Target, a DUF6314 domain-containing protein from Phyllobacteriaceae: MAGSLVGEWKVRRTMIDFLAGATYRFAGDAVVTENAFTEHGTMRIGSHEMPASRRYRLEPGEGSMRILHADGRDFIELEPEAAQTVRHLCGADLYVGHFFFRGLDEWAEAWRVTGPRKNYASLGRFRRFNA

Starting minibinder, 69 residues: MKKKEFLKYVEKKIFNADDDEQELKPLMLFVYYENDDPKDIKKLIKIFKKETDPPFSKKVNLGDYEVEE

Structure prediction before any mutation:
Amino acid sequence: MAGSLVGEWKVRRTMIDFLAGATYRFAGDAVVTENAFTEHGTMRIGSHEMPASRRYRLEPGEGSMRILHADGRDFIELEPEAAQTVRHLCGADLYVGHFFFRGLDEWAEAWRVTGPRKNYASLGRFRRFNA
Amino acid sequence: MKKKEFLKYVEKKIFNADDDEQELKPLMLFVYYENDDPKDIKKLIKIFKKETDPPFSKKVNLGDYEVEE
Repeated sequence: MAGSLVGEWKVRRTMIDFLAGATYRFAGDAVVTENAFTEHGTMRIGSHEMPASRRYRLEPGEGSMRILHADGRDFIELEPEAAQTVRHLCGADLYVGHFFFRGLDEWAEAWRVTGPRKNYASLGRFRRFNA
Repeated sequence: MKKKEFLKYVEKKIFNADDDEQELKPLMLFVYYENDDPKDIKKLIKIFKKETDPPFSKKVNLGDYEVEE
């Protein structure tokens, strides 16, 4: 699982923010190494476009992969399953994520995040670059 | 419909989408699957009807993205 994700990925993401009542779109690239996930690209919000990035730390395990926030706090763990659900409680905000893998060159993540200060959903698509 | 079967249907729609417009449908289906609040469903309908197009705001939730303005 962890080693199979190493490489470069083209990324598209659509986000729906129910608090703002708006849709955002991201397009960019992601680089996955054995210990890092980084995404850089452009976020489109209404008529505005601006640079955007995100990152996580990765820790490979026996067939699994731990994903941590950039500051080292635990987030989720992915198992070697083609479709799986992950859950994370950040304070009172509940993150429910669904990961889908198709072959070695495509994966997707769908998130539903609810809480006192967050109410959004997102769908990200990843296609391996130069595969 | 059972949960696993619905998720497989959503997964198929996700991977068969060729562009951003085609990805909106499986995202909406996923929200229906994961959402119990009728107010959010009504907001979803308004968003897809393009009745709301707010200007950029620092208060917009961008998940874990850092954005430069």

The site consists mostly of strands. The binder's three helices cover a surface that includes target I16, F18, H98 and F100, bordered by arginines, and its long C-terminal loop runs past target M50 and S53. All structures and changes in binding described here are computed rather than measured.

## Step 1: V67->L

Following V67->L, the complex is predicted to be about equally stable. Both side chains rest against target M50, so this position in the binder's tail appears to accept either aliphatic residue. The starting design remains the current lead.

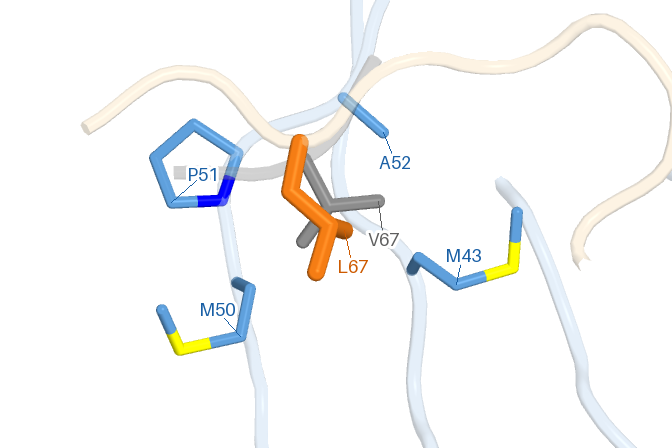
V67->L near target M50 and P51, with the old side chain gray, the new one orange and target residues blue. In every panel, a dashed line is a polar contact in that particular model; the text follows the consensus of the predictions, so the two can differ.

## Step 2: D19->G

Predicted affinity following D19->G is roughly maintained. Binder D19, in the loop after helix 1, only grazes target R12, and glycine makes no lasting contact. The aspartate seems to contribute little here, and the swap is not kept.

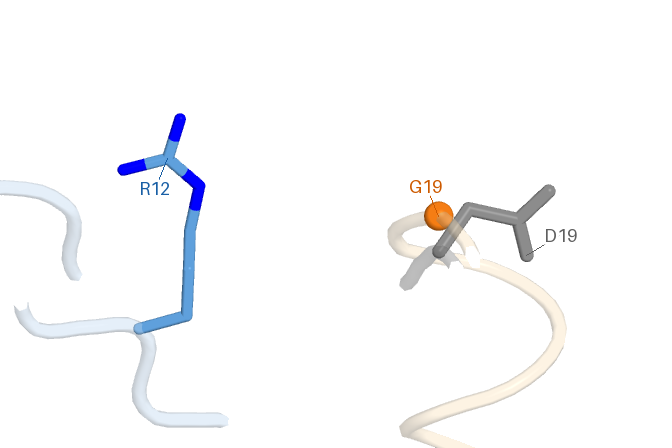
D19->G beside target R12.

## Step 3: L24->Y, P54->K, K59->R

The computed binding call for L24->Y, P54->K and K59->R is a gain. In the long loop, K54 trades proline's contact with target A22 for one with I45 and a hydrogen bond to the A20 backbone. Binder position 24 stays marginal and 59 stays off the interface. Elsewhere, binder N16 and D19 gain polar contacts with target R102 and R125, respectively. No swap can be credited alone, and all three enter the current lead.

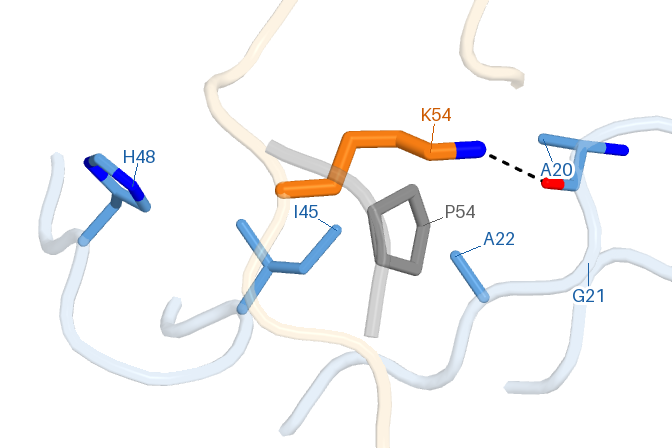
P54->K with target A20, A22 and I45.

## Step 4: D40->M

Following D40->M in helix 3, the modelled complex is more stable. Aspartate forms a salt bridge with target R112 and a hydrogen bond with N119; methionine gives up both and lies against F18. Covering that aromatic ring with a nonpolar side chain is probably worth more than polar bonds that compete with water. M40 is carried forward.

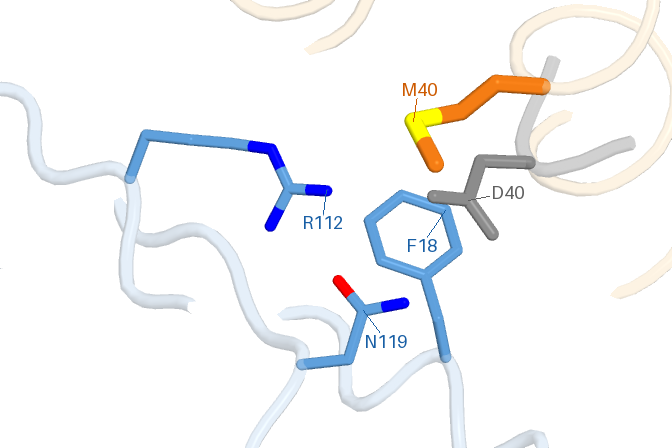
D40->M among target F18, R112 and N119.

## Step 5: L7->A

Relative to the current lead, predicted affinity following L7->A decreases. Leucine in helix 1 reaches target H98 and F100, whereas alanine only brushes F100. A methyl group appears too short to cover these rings, and L7 stays.

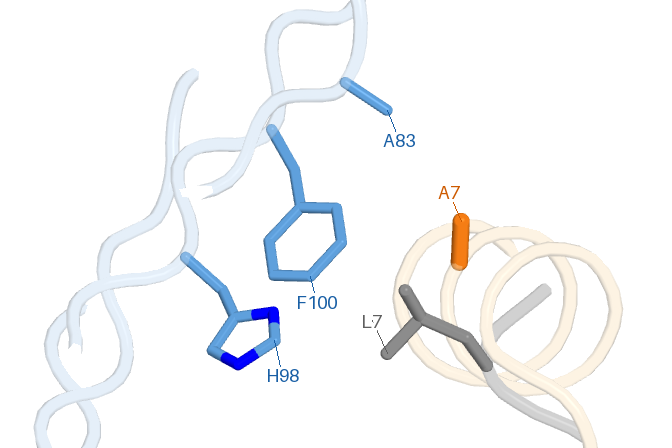
L7->A facing target H98 and F100.

## Step 6: F15->Y, F56->W, E66->D

The predicted binding call for F15->Y, F56->W and E66->D is a large loss. Binder F15, in helix 1, sits among target F100 to R102 and E106 to A108. Tyrosine adds hydrogen bonds to the backbone there but makes less nonpolar contact, perhaps because its hydroxyl fits poorly. W56 loses part of phenylalanine's contact with target M43 to M50, and D66 loses the salt bridge to target R55. Any of these could contribute, and none is kept.

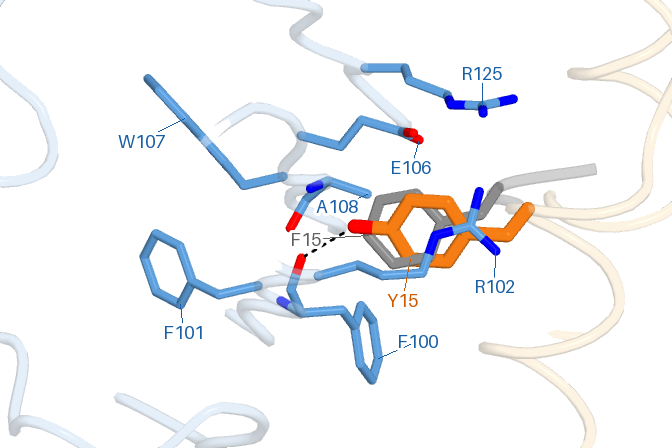
F15->Y with target F100, R102, W107 and A108.

## Step 7: F30->Q, N35->D, N61->F

Following F30->Q, N35->D and N61->F, the complex is predicted to be far less stable. In helix 2, F30 spans target H98, A110, W111 and R112, while glutamine retains only A110. F61 loses the backbone hydrogen bonds that N61 makes to target D17 and Y24. D35 turns a hydrogen bond with target R112 into a salt bridge, which apparently cannot compensate. The current lead is unchanged.

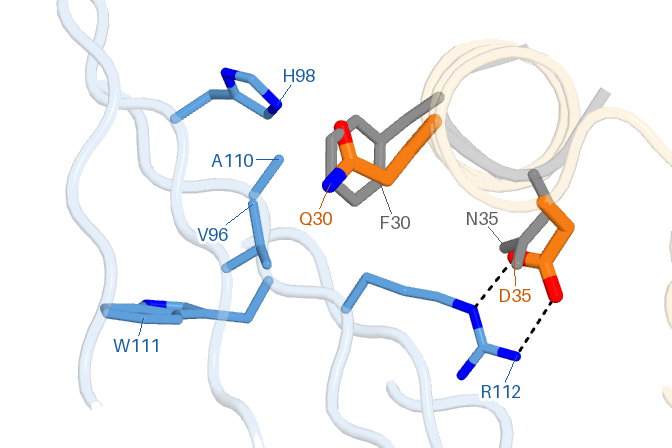
F30->Q and N35->D near target H98, A110 and R112.

## Step 8: D18->E, K25->L, M40->D

Computed affinity following D18->E, K25->L and M40->D decreases sharply. Binder positions 18 and 25 have little or no target contact in either form. D40 regains the salt bridge to target R112 in place of methionine's contact with F18. Step 4 makes this reversal a likely contributor, though the other swaps may add to the drop. All three are discarded.

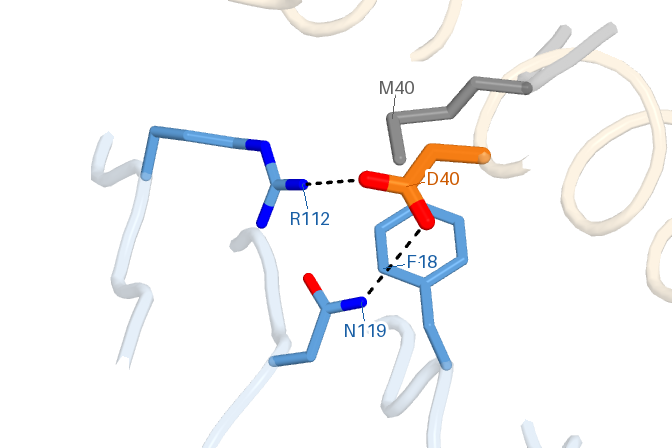
M40->D with target F18 and R112.

## Step 9: F15->D, K54->Y, E66->L

The computed call for F15->D, K54->Y and E66->L is a large loss of binding. This variant cannot be placed reliably on the target, so its contacts are unknown. One plausible cause is the small charged group that replaces the binder's ring beside target F100 and W107, but the other swaps cannot be excluded. The current lead stands.

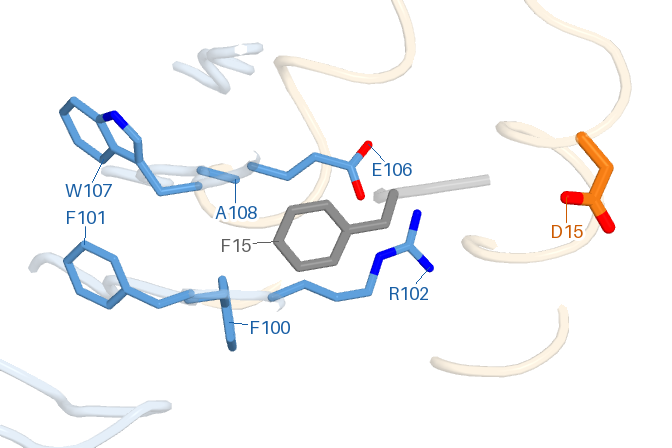
F15->D, overlaid on the earlier design's pose, with target F100, R102 and W107.

## Step 10: E11->D, L27->Q, E34->D

Following E11->D, L27->Q and E34->D, the modelled complex is much less stable. L27 in helix 2 bridges two target strands, at T14 to I16 and A121 to L123. Glutamine bonds to the T14 backbone and touches I16 but releases the second strand, which suggests a poor match for a polar group. D11 exchanges target F100 for a salt bridge to R102, and D34 keeps the hydrogen bond to target H98. The effects cannot be separated, and the set is dropped.

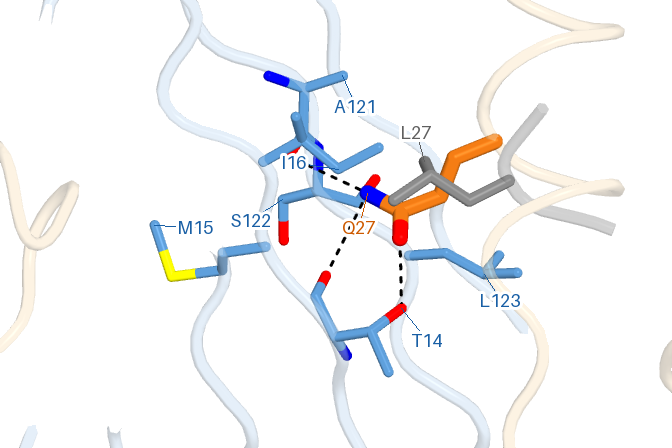
L27->Q between target T14, I16 and L123.

## Step 11: E11->M, N35->D, F56->W

Predicted affinity following E11->M, N35->D and F56->W decreases. M11 preserves contact with target F100, and D35 again pairs with R112. W56 holds target M43, I45 and M50 but loses R44, H48 and E49. The larger ring may fit less well, although neither it nor D35 is tested alone. No swap is retained.

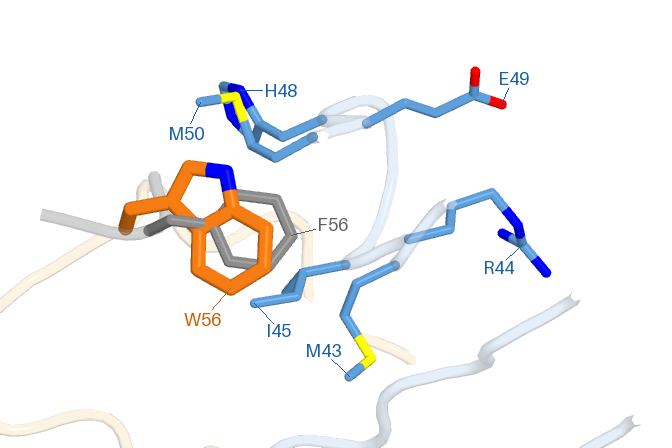
F56->W against target M43, I45, H48 and M50.

## Step 12: D19->Q, E23->D, E69->I

The predicted binding call for D19->Q, E23->D and E69->I is a gain. Q19 replaces salt bridges to target R125 and R127 with hydrogen bonds to the backbone of K10 and R125, and also lies along R12. D23 withdraws from target T14 and R125, and I69 keeps only faint contact with M50. Nearby, binder D20 gains salt bridges to target K10 and R12. The loop may be seating better as a whole, but no single swap is isolated. All three join the current lead.

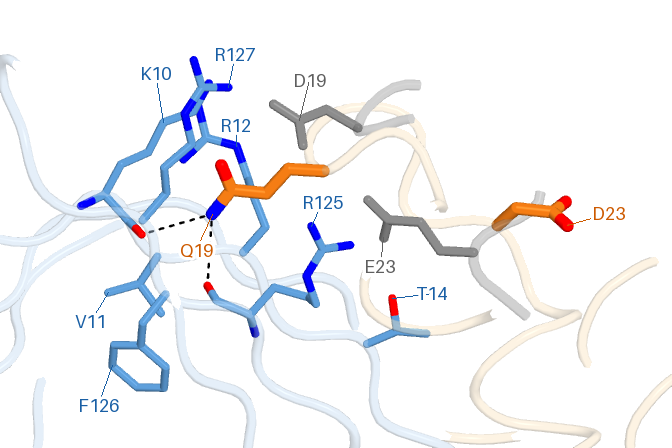
D19->Q and E23->D near target K10, R12, T14 and R125.

## Step 13: F56->L

Following F56->L, the computed complex is about as stable as before. Leucine covers less surface but keeps target Y24, I45 and M50, so an aromatic ring seems unnecessary. Tryptophan reaches those same residues in step 6, so contacts alone do not settle which side chain fits. The current lead keeps F56.

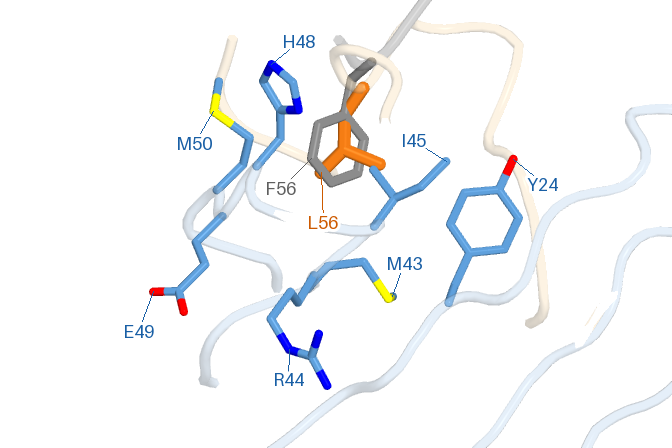
F56->L with target Y24, I45 and M50.

## Step 14: F30->L, K43->R, T52->S

Against the current lead, predicted affinity following F30->L, K43->R and T52->S falls steeply. L30 still meets target A110 to R112 but no longer reaches H98. R43 adds a hydrogen bond to the target F18 backbone, and S52 reproduces threonine's contacts. Removal of the ring is a plausible cause, although binder N16 and Q19 also lose hydrogen bonds. The swaps are not adopted.

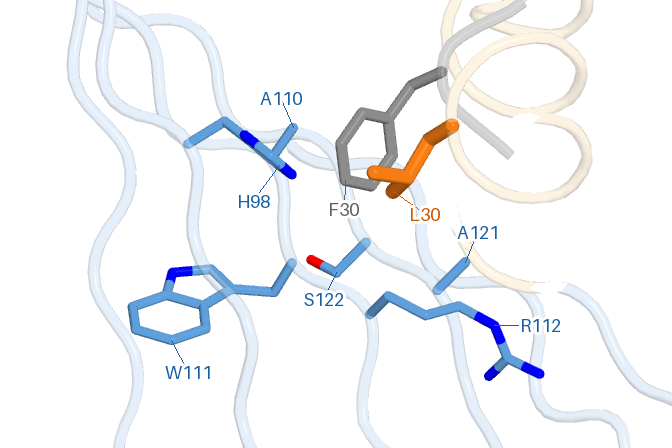
F30->L beside target H98, A110, W111 and R112.

## Step 15: F30->L, E66->I, E68->I

The modelled binding call for F30->L, E66->I and E68->I is a large loss. Here L30 only skims target H98 and A110. I66 keeps the backbone pairing with target S53 but loses the R55 salt bridge, and binder position 68 remains peripheral. A further large drop involving F30 strengthens the inference that its ring matters. The current lead is retained.

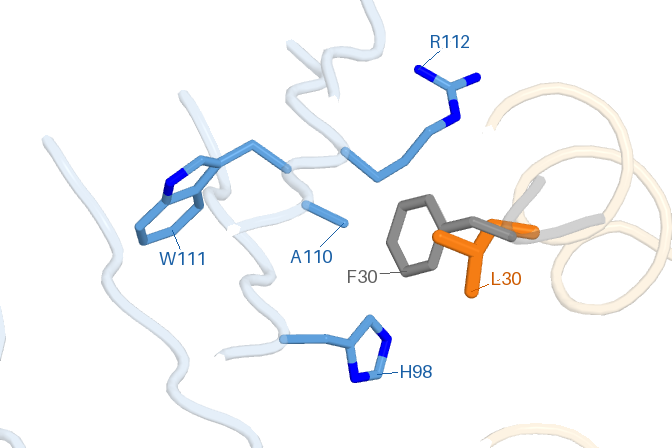
F30->L with target H98 and A110 to R112.

## Step 16: I47->A, D64->E, E66->N

Following I47->A, D64->E and E66->N, the complex is expected to be less stable. Alanine in helix 3 gives up most of isoleucine's contact with target I16, F18, G21 and A22. E64 loses the hydrogen bond to target Y56, and N66 the salt bridge to R55. Each swap removes an interaction, so the cost may be shared. None goes forward.

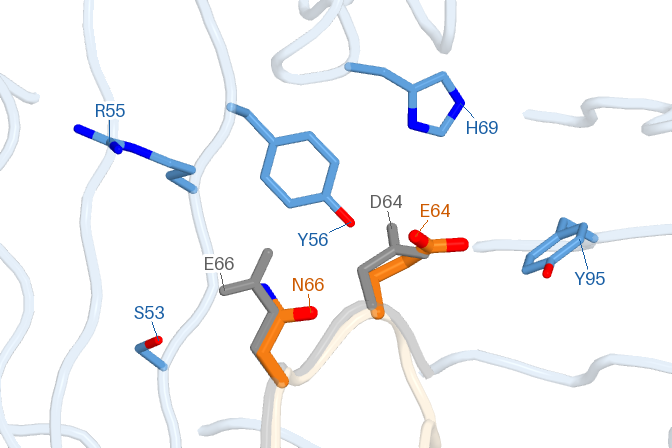
D64->E and E66->N near target S53, R55 and Y56.

## Step 17: Q19->M, D53->E, V60->L

Computed affinity following Q19->M, D53->E and V60->L decreases. M19 touches more of the target, but its side chain cannot make glutamine's hydrogen bonds to the backbone. E53 loses aspartate's hydrogen bonds to target S47 and H48, and L60 shifts from target Y24 to I45. The lost polar bonds may outweigh the added surface, and the current lead stays.

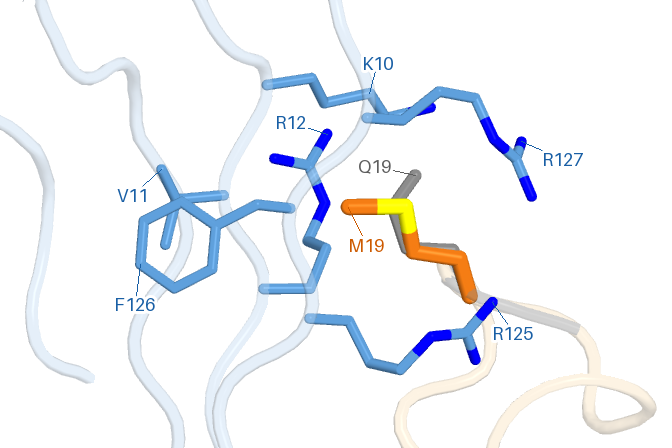
Q19->M among target K10, R12, R125 and R127.

## Step 18: L27->F

The predicted binding call for L27->F is a large loss. Phenylalanine keeps target T14 and A121 to L123 and adds I16, so its own contacts do not explain the result. Binder Q22, however, loses its hydrogen bonds to the backbone of target R13 and F26. The bulkier ring may displace the neighbouring part of the binder. L27 is kept.

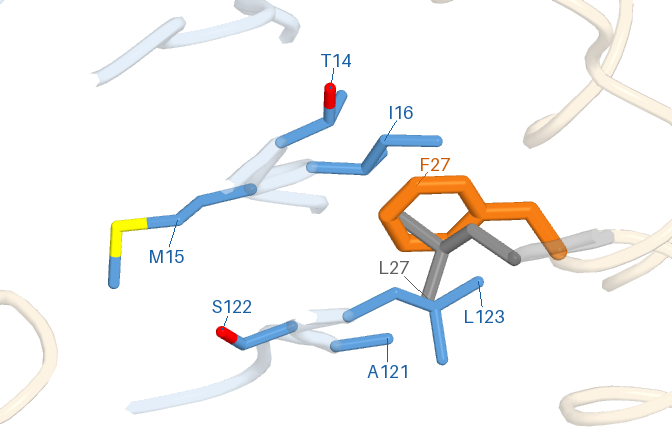
L27->F with target T14, I16, A121 and L123.

## Final design and site preferences

The best design overall comes from step 12: MKKKEFLKYVEKKIFNADQDEQDYKPLMLFVYYENDDPKMIKKLIKIFKKETDKPFSKRVNLGDYEVEI

It carries D19->Q, E23->D, L24->Y, D40->M, P54->K, K59->R and E69->I. It is predicted to bind far better than the starting design, and its interface is modelled with confidence.

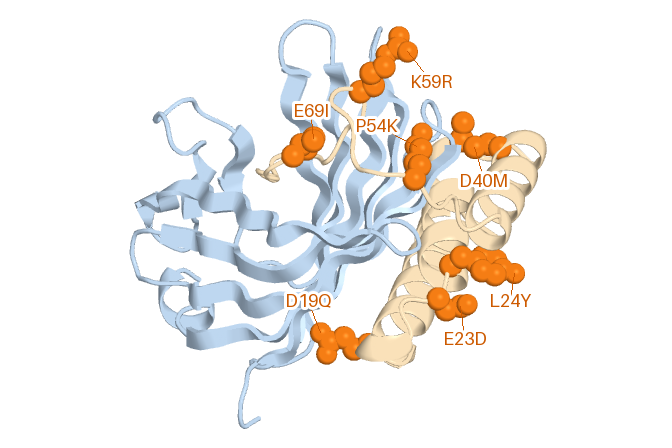
The final complex, with the target pale blue, the binder pale orange and side chains that differ from the start as orange spheres.

The predictions favor well-fitted nonpolar side chains on the binder's helices. Single swaps support leucine at 7 against target F100, methionine at 40 against F18, and leucine at 27 between T14 and L123. Combined swaps suggest, less directly, phenylalanine at 15 near target W107, phenylalanine at 30 across H98 and R112, and isoleucine at 47 over I16.

In the loops, the predictions favor designs with closely placed polar groups: binder Q19 on the target backbone at K10 and R125, D53 at S47 and H48, D64 at Y56, and E66 at R55. Binder positions 56 and 67 both tolerate leucine. The predictions argue against shrinking the helical anchors, making them polar or enlarging position 27, and against trading nonpolar contact for a salt bridge merely because a target arginine is within reach.